Tuning a minibinder against a potassium channel domain

The target was a potassium channel domain-containing protein from Bacteroidota: MALSVSLLTLLHGAQCTIWAATFYFNPNIDNLYSFEEAIYFSLITFTTVGYGDVVIDSEWKILAGLEAINGIMMVGWSTALMFSYLQIILKKNIAQ

The starting design was a 73-residue minibinder: HHHHLADLGPGGLLAEIFDRYLHLFHSQAFLKKTVIVIIAKELIKDLKEDAEENGTDPKEEIEEVIEVTKALL

The predicted pose of the binder on its target:
């Protein structure tokens, strides 16, 4: 279980990095001044925290909204996976 | 070819934004599949070790892990 949680955390970190690269290398987005700032923006957007301290000022902000929807779906998938595997483990232990 | 990706109104830009979203959505599929396979293999390994320790047969539990994995891929 601990390894599964760690791997899912790394998966979502990698997903946020892919999104960050997309925002950072978009020539129509000029208010992300470093790759680190793009990663921060994607982390708070993917998780739907959205502190509002870093924002995209162009119509490309709609892509950030789609990132938030994608993040909800991915975390939901991760939760469903973990719950399903936990059920198998608990069923085995109860049947003992 | 009209060079109107940059000059298009909101409708054309929205189409480009959705196209980018779809590419991003699909680009994550391989990474997702890789991670679920790794997790499934570790769980199966743990089930086998527990079964060996307890002198039991883990076959049913292993089959359930495979079925859940296939359902969530």
């Amino acid at each position: 279980m601990a390894l599964s949680v760690s791997l899912l955390t790394l998966l979502h970190g990698a997903q946020c990095t892919i999104w960050a690269a997309t925002f950072y290398f978009n020539p129509n987005i000029d208010n992300l001044y470093s790759f680190e700032e793009a990663i921060y923006f994607s982390l708070i957007t993917f998780t739907t925290v959205g502190y509002g301290d870093v924002v995209i000022d162009s119509e490309w902000k709609i892509l950030a909204g789609l990132e938030a929807i994608n993040g909800i779906m991915m975390v939901g998938w991760s939760t469903a996976l973990m719950f399903s595997y936990l059920q198998i483990i608990l069923k085995k232990n109860i049947a003992q | 070819h009209h060079h109107h990706l940059a000059d298009l109104g909101p409708g054309g830009l929205l189409a480009e934004i959705f196209d980018r979203y779809l590419h991003l959505f699909h680009s994550q599929a391989f990474l997702k599949k890789t991670v679920i396979v790794i997790i499934a293999k570790e769980l199966i390994k743990d089930l086998k070790e527990d079964a060996e320790e307890n002198g039991t047969d883990p076959k049913e539990e292993i089959e359930e892990v495979i079925e859940v994995t296939k359902a969530l891929l």

The site was a long, largely hydrophobic surface built from the target's helices. The binder's first helix ran from target W60 and W19 past W77 and the leucines near the target's N terminus, while its second helix lay against target L81, Y85, I88, K91 and K92.

All structures and binding changes described here were predicted by computation, not observed in an experiment. Each design made one substitution in the parent, meaning the best design up to that point, and was ranked against it.

The first substitution was E61L, in the binder's second helix, where the glutamate had rested against target I88 and K92. The design ranked better and became the parent. Leucine kept both neighbours, and new contacts appeared between binder D50 and target K92, binder E64 and target K91, and binder K32 and target M74. Lysine has a long hydrocarbon stem beneath its charge, so this patch probably suited a nonpolar partner.

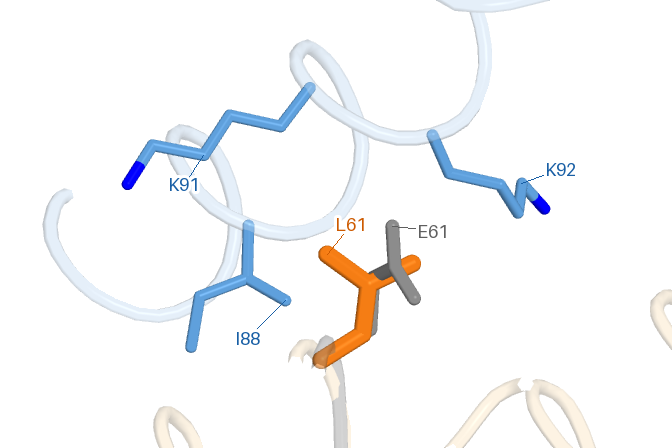
E61L beside target I88, K91 and K92, with the old side chain in gray, the new one in orange and target residues in blue. Throughout, dashed lines are the polar contacts of just the one model drawn; the text goes by what most predictions agree on, which may be fewer bonds.

V35L enlarged a first-helix valine that touched target L7 and L11. It ranked worse and was dropped. The leucine reached target L8 as well, so lost contact was not the explanation. The larger side chain may have fitted awkwardly between the helices.

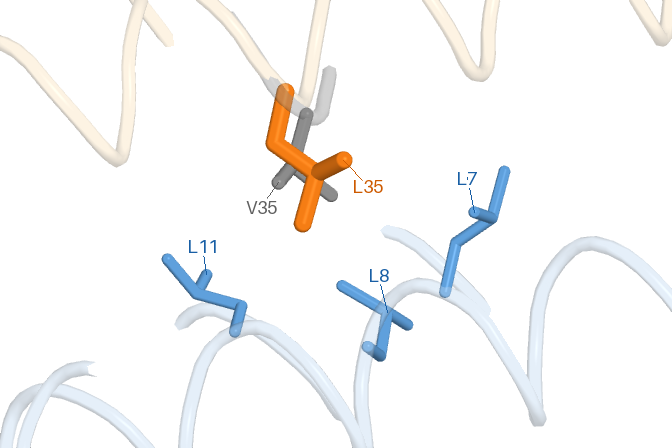
V35L with target L7, L8 and L11.

L61Q replaced the recently added leucine beside target I88 and K92. This design ranked worse, so leucine stayed. Glutamine touched the same residues and hydrogen-bonded to the backbone of target I88. Binder D50 gained a salt bridge to target K92, while binder E64 lost its packing against target K91. With both glutamate and glutamine ranking below leucine, nonpolar surface seemed more valuable here than polar bonding.

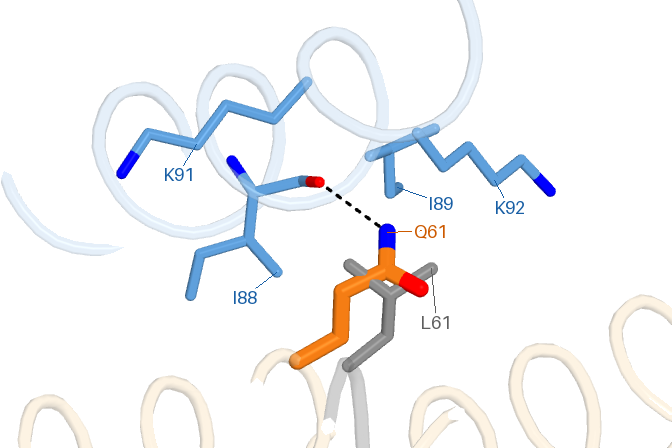
L61Q with target I88, I89, K91 and K92.

S27I changed a first-helix serine that had no lasting contact with the target. The result ranked better and was carried forward alongside E61L. Isoleucine only grazed target I18, but its binder neighbour Q28 traded a hydrogen bond with target W19 for one with target Q15. Binder I39 reached target L81, while binder F18 and L72 lost touch with target L66 and A80, respectively. The benefit may have come from a small shift in how the helix sat.

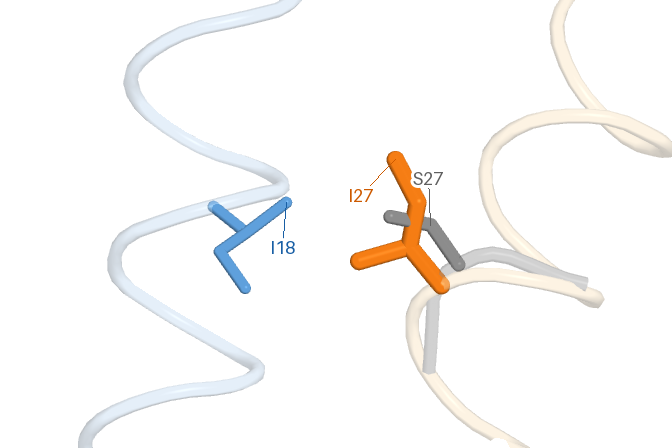
S27I with target I18.

One turn along, L31V shortened a leucine that lightly brushed target L11 and I18. It ranked worse, leaving the parent unchanged. Valine settled against target L11 but no longer reached I18, and binder I39 and N54 lost their respective links to target L81 and Q96. Valine's shorter reach and lower preference for helices could both have contributed.

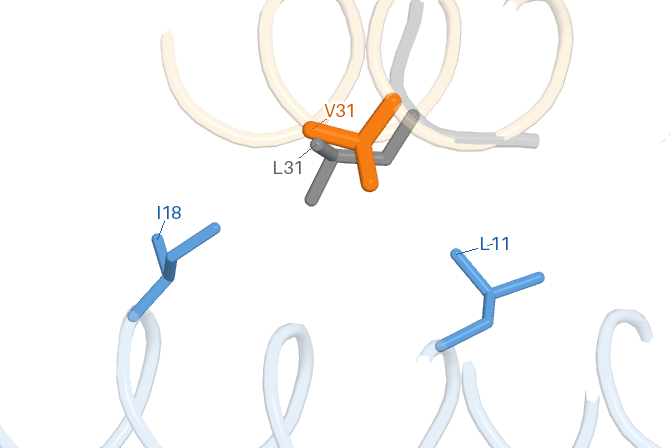
L31V with target L11 and I18.

L43K put a charge in the first helix where leucine had lain against target Y85 and I89. The design ranked worse and was set aside. Lysine stayed on target Y85 and hydrogen-bonded to S4, but left I89, and binder L47 and D50 stopped packing against target K92. The new bond probably did not repay the cost of placing a charge among hydrophobic side chains.

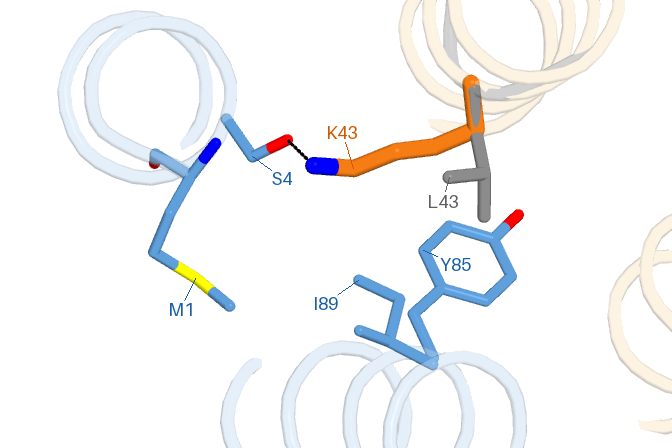
L43K with target M1, S4, Y85 and I89.

R20I removed a charge from the first helix, at an arginine that leaned on target W60. The ranking was about the same, and the parent was retained. Isoleucine touched both W60 and L63 on the target. Arginine can itself lie favorably against an aromatic ring, so this may have been an even exchange.

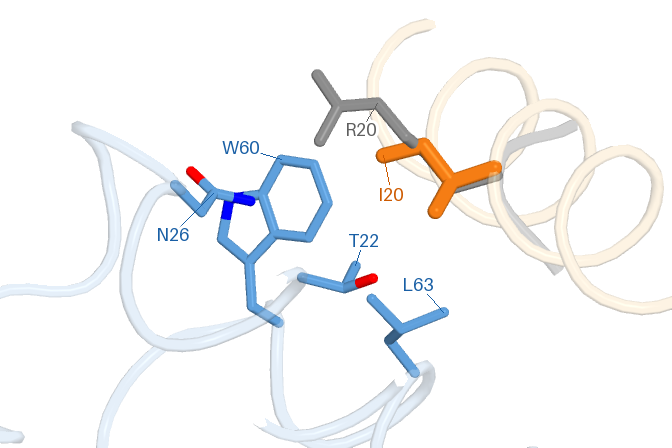
R20I with target T22, N26, W60 and L63.

F25P replaced a phenylalanine in the middle of the first helix that made only glancing contact with target N70. This design ranked far worse and was discarded. Proline had no stable target contact, and binder Q28 lost its hydrogen bond to target Q15. The likely cause lay in the backbone: proline lacks the amide hydrogen that a helix uses for its internal bonds, so it can distort a binding helix even from the edge of an interface.

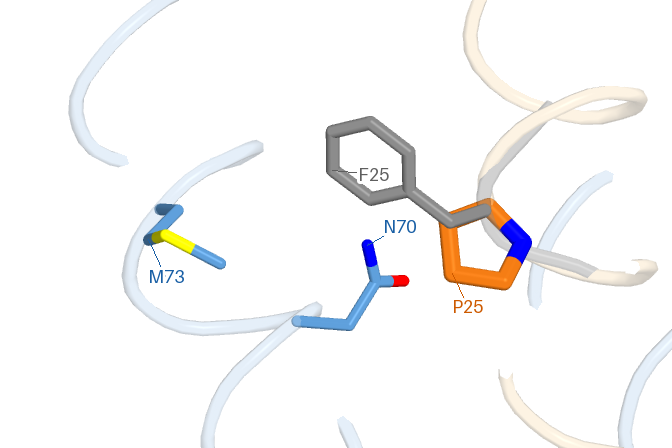
F25P with target N70 and M73.

Next door, L24R exchanged a leucine that sat against target W19 and T22. It ranked worse, and leucine was kept. Arginine preserved both contacts and added a hydrogen bond to target T22. As at binder position 43, partly withdrawing a charged group from water may have cost more than the bond returned.

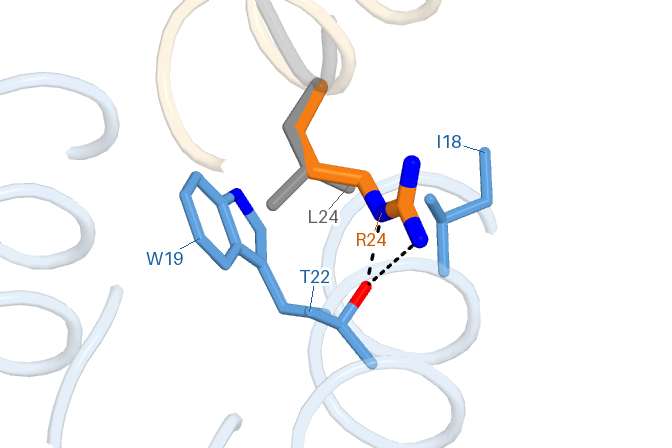
L24R with target I18, W19 and T22.

L72I altered the end of the second helix, where leucine touched target W77 and L81 and used its backbone to hydrogen-bond with W77. The isomer ranked worse and was not adopted. Isoleucine still met both target residues, but the hydrogen bond was gone, as was the contact between binder I39 and target L81. Branching closer to the backbone may have changed how the helix end was seated.

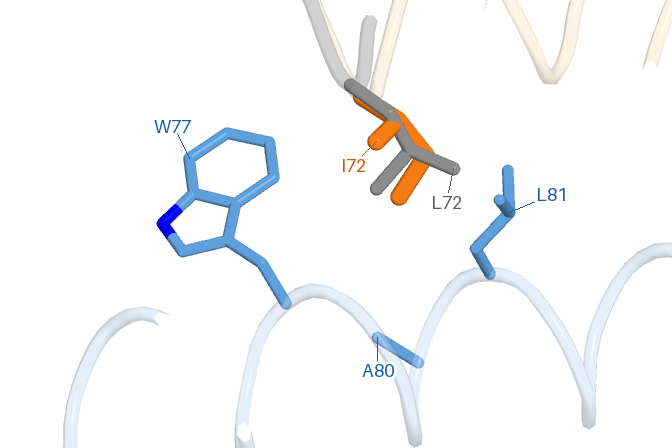
L72I with target W77, A80 and L81.

Y21V removed a first-helix ring that spanned target W19 and L66. The design ranked roughly level with the parent, which stayed in place. Valine held only target L66, but binder F25, Q28 and L31 came to rest against target N70, M74 and L11, respectively. These adjustments may have offset the missing ring.

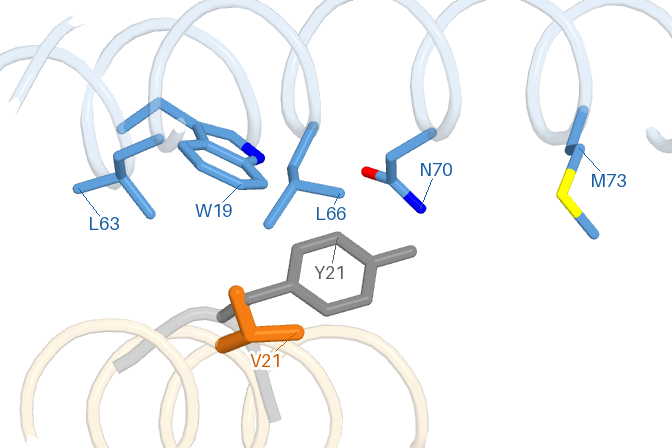
Y21V with target W19, L63, L66, N70 and M73.

E16Y introduced a ring early in the first helix, where glutamate lay beside target W60. It ranked worse and went no further. Tyrosine also touched target W60, while binder I17 lost contact with target I62. The bulkier residue may have disturbed its neighbour's fit without finding a new partner.

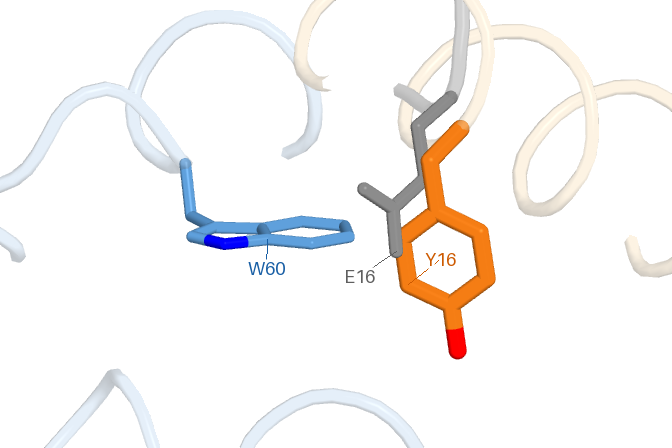
E16Y with target W60.

E16D shortened the same glutamate next to target W60. The ranking was essentially unchanged, so glutamate remained. Aspartate preserved both the contact and the negative charge. Taken together, the two substitutions suggested that an acidic side chain of either length suited this position better than a large aromatic one.

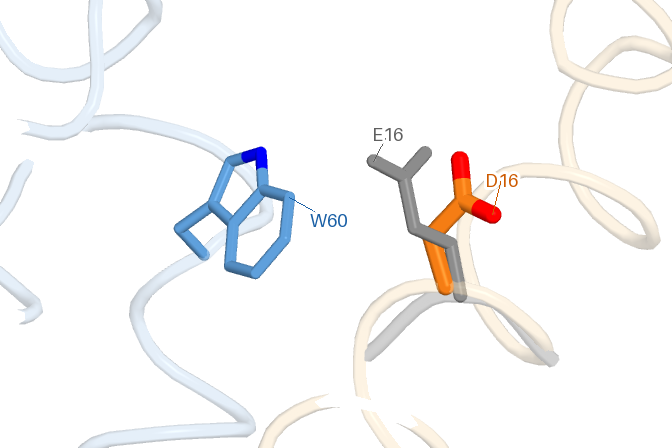
E16D with target W60.

Near the start of the first helix, L13K replaced a leucine touching target E59 and W60. This design ranked about the same and was not carried forward. Lysine gave up target W60 and stayed against E59, without forming a salt bridge. A loose attraction between opposite charges may have balanced the lost packing.

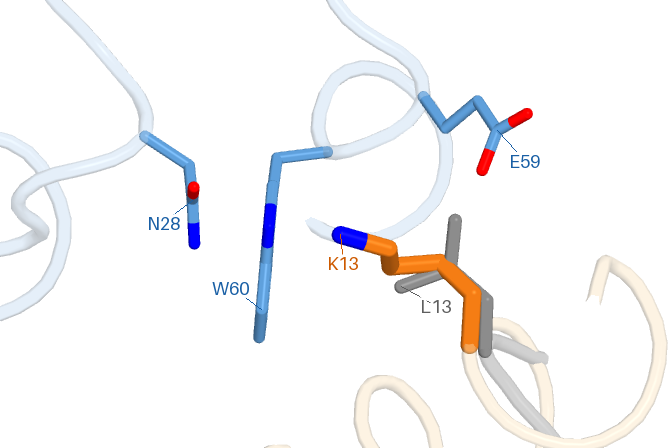
L13K with target N28, E59 and W60.

L14V trimmed the adjacent leucine, which only just reached target I62. It ranked on a par with the parent, which was again retained. Valine made no persistent contact with the target, and the original contact had probably been too marginal to be missed.

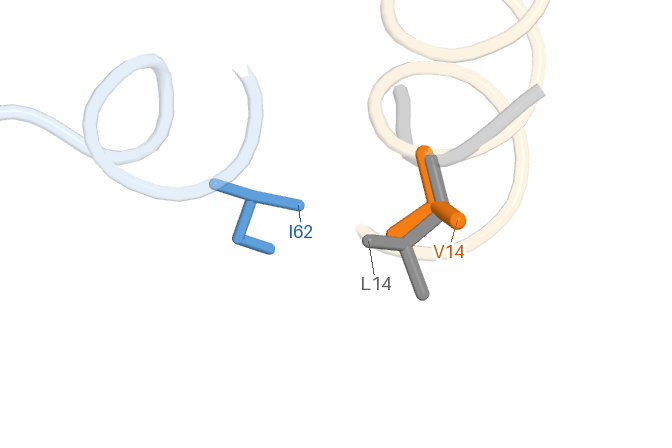
L14V with target I62.

In the second helix, V65L extended a valine that rested on target I88. The ranking hardly moved, and valine stayed. Leucine touched target Y85 as well as I88, and binder L47 also reached I88. However, binder L61 lost that same target residue and binder V68 lost target S84, so the extra bulk seemed mainly to redistribute the packing.

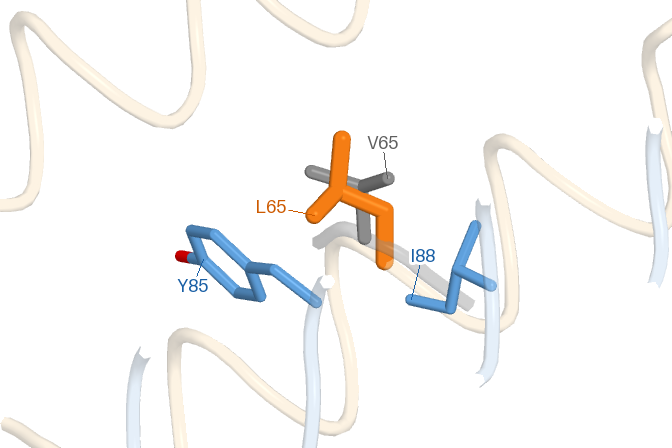
V65L with target Y85 and I88.

L43M returned to the binder leucine lying against target Y85 and I89. The design ranked about level, and the parent stood. Methionine held both partners and added target I88. Set beside the lysine result, this suggested that hydrophobic character mattered more here than exact shape.

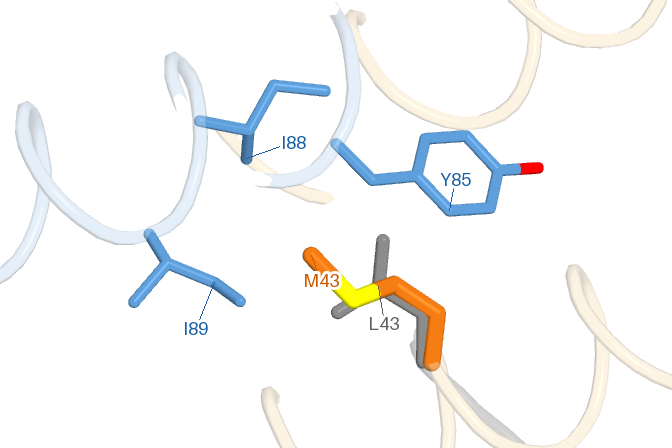
L43M with target Y85, I88 and I89.

I36F placed an aromatic ring in the first helix where isoleucine had met target W77 and L81. It ranked better and became the parent. Phenylalanine kept those contacts and extended to target L8 and S78, while binder F25 settled against target M73 and M74. Some interactions disappeared, including the backbone hydrogen bond from binder L72 to target W77, which was therefore not indispensable. The ring probably filled a hydrophobic space between target helices that isoleucine had left open.

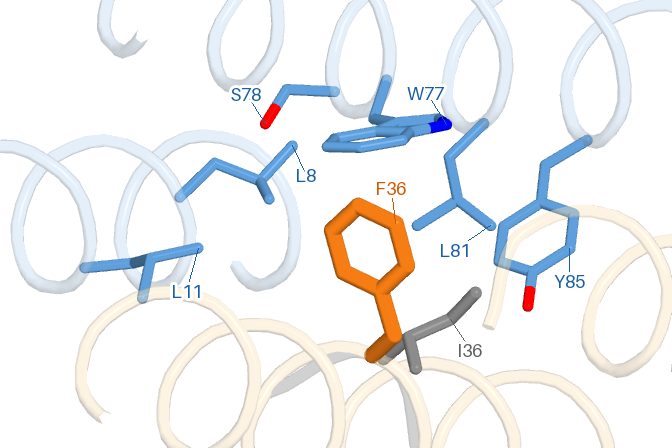
I36F with target L8, L11, W77, S78, L81 and Y85.

The best design overall combined E61L, S27I and I36F. It ranked far better than the start, and its interface was predicted with confidence. Its sequence was: HHHHLADLGPGGLLAEIFDRYLHLFHIQAFLKKTVFVIIAKELIKDLKEDAEENGTDPKELIEEVIEVTKALL

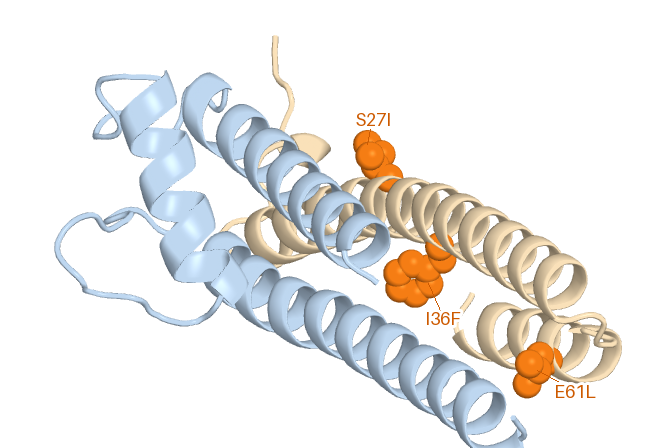
The whole final complex, with the target in pale blue, the binder in pale orange and the side chains changed by S27I, I36F and E61L as orange spheres.

The predictions favored an unbroken helix presenting a long hydrophobic face to this target, supported by a second helix. At one end, binder I17 lay against target W60, I62 and L63, and binder L24 against target W19 and T22. In the middle, binder Q28 hydrogen-bonded to target Q15, while binder V35, F36 and I39 together covered target L7, L8, L11, W77 and L81. Binder L43, L61, V65, V68 and L72 lined the target helix bearing Y85 and I88. Polar links completed that region, with binder T69 bonded to target Y85 and binder D50 and E64 paired with target K92 and K91.

Among the binder side chains compared, the predictions preferred phenylalanine at 36, isoleucine at 27 and leucine at 24 and 61, with either leucine or methionine at 43 and either acidic residue at 16. Shape mattered at 31 and 72, which favored leucine, and at 35, which favored the smaller valine. Positions 13, 14, 20, 21 and 65 each tolerated the substitution tried. The predictions argued against proline within the first helix, positive charges at 24 or 43, polar residues at 61 and tyrosine at 16. They also argued against trading a hydrophobic side chain for a hydrogen bond: at 24, 43 and 61, the polar replacement made a new bond to the target and still ranked worse than leucine.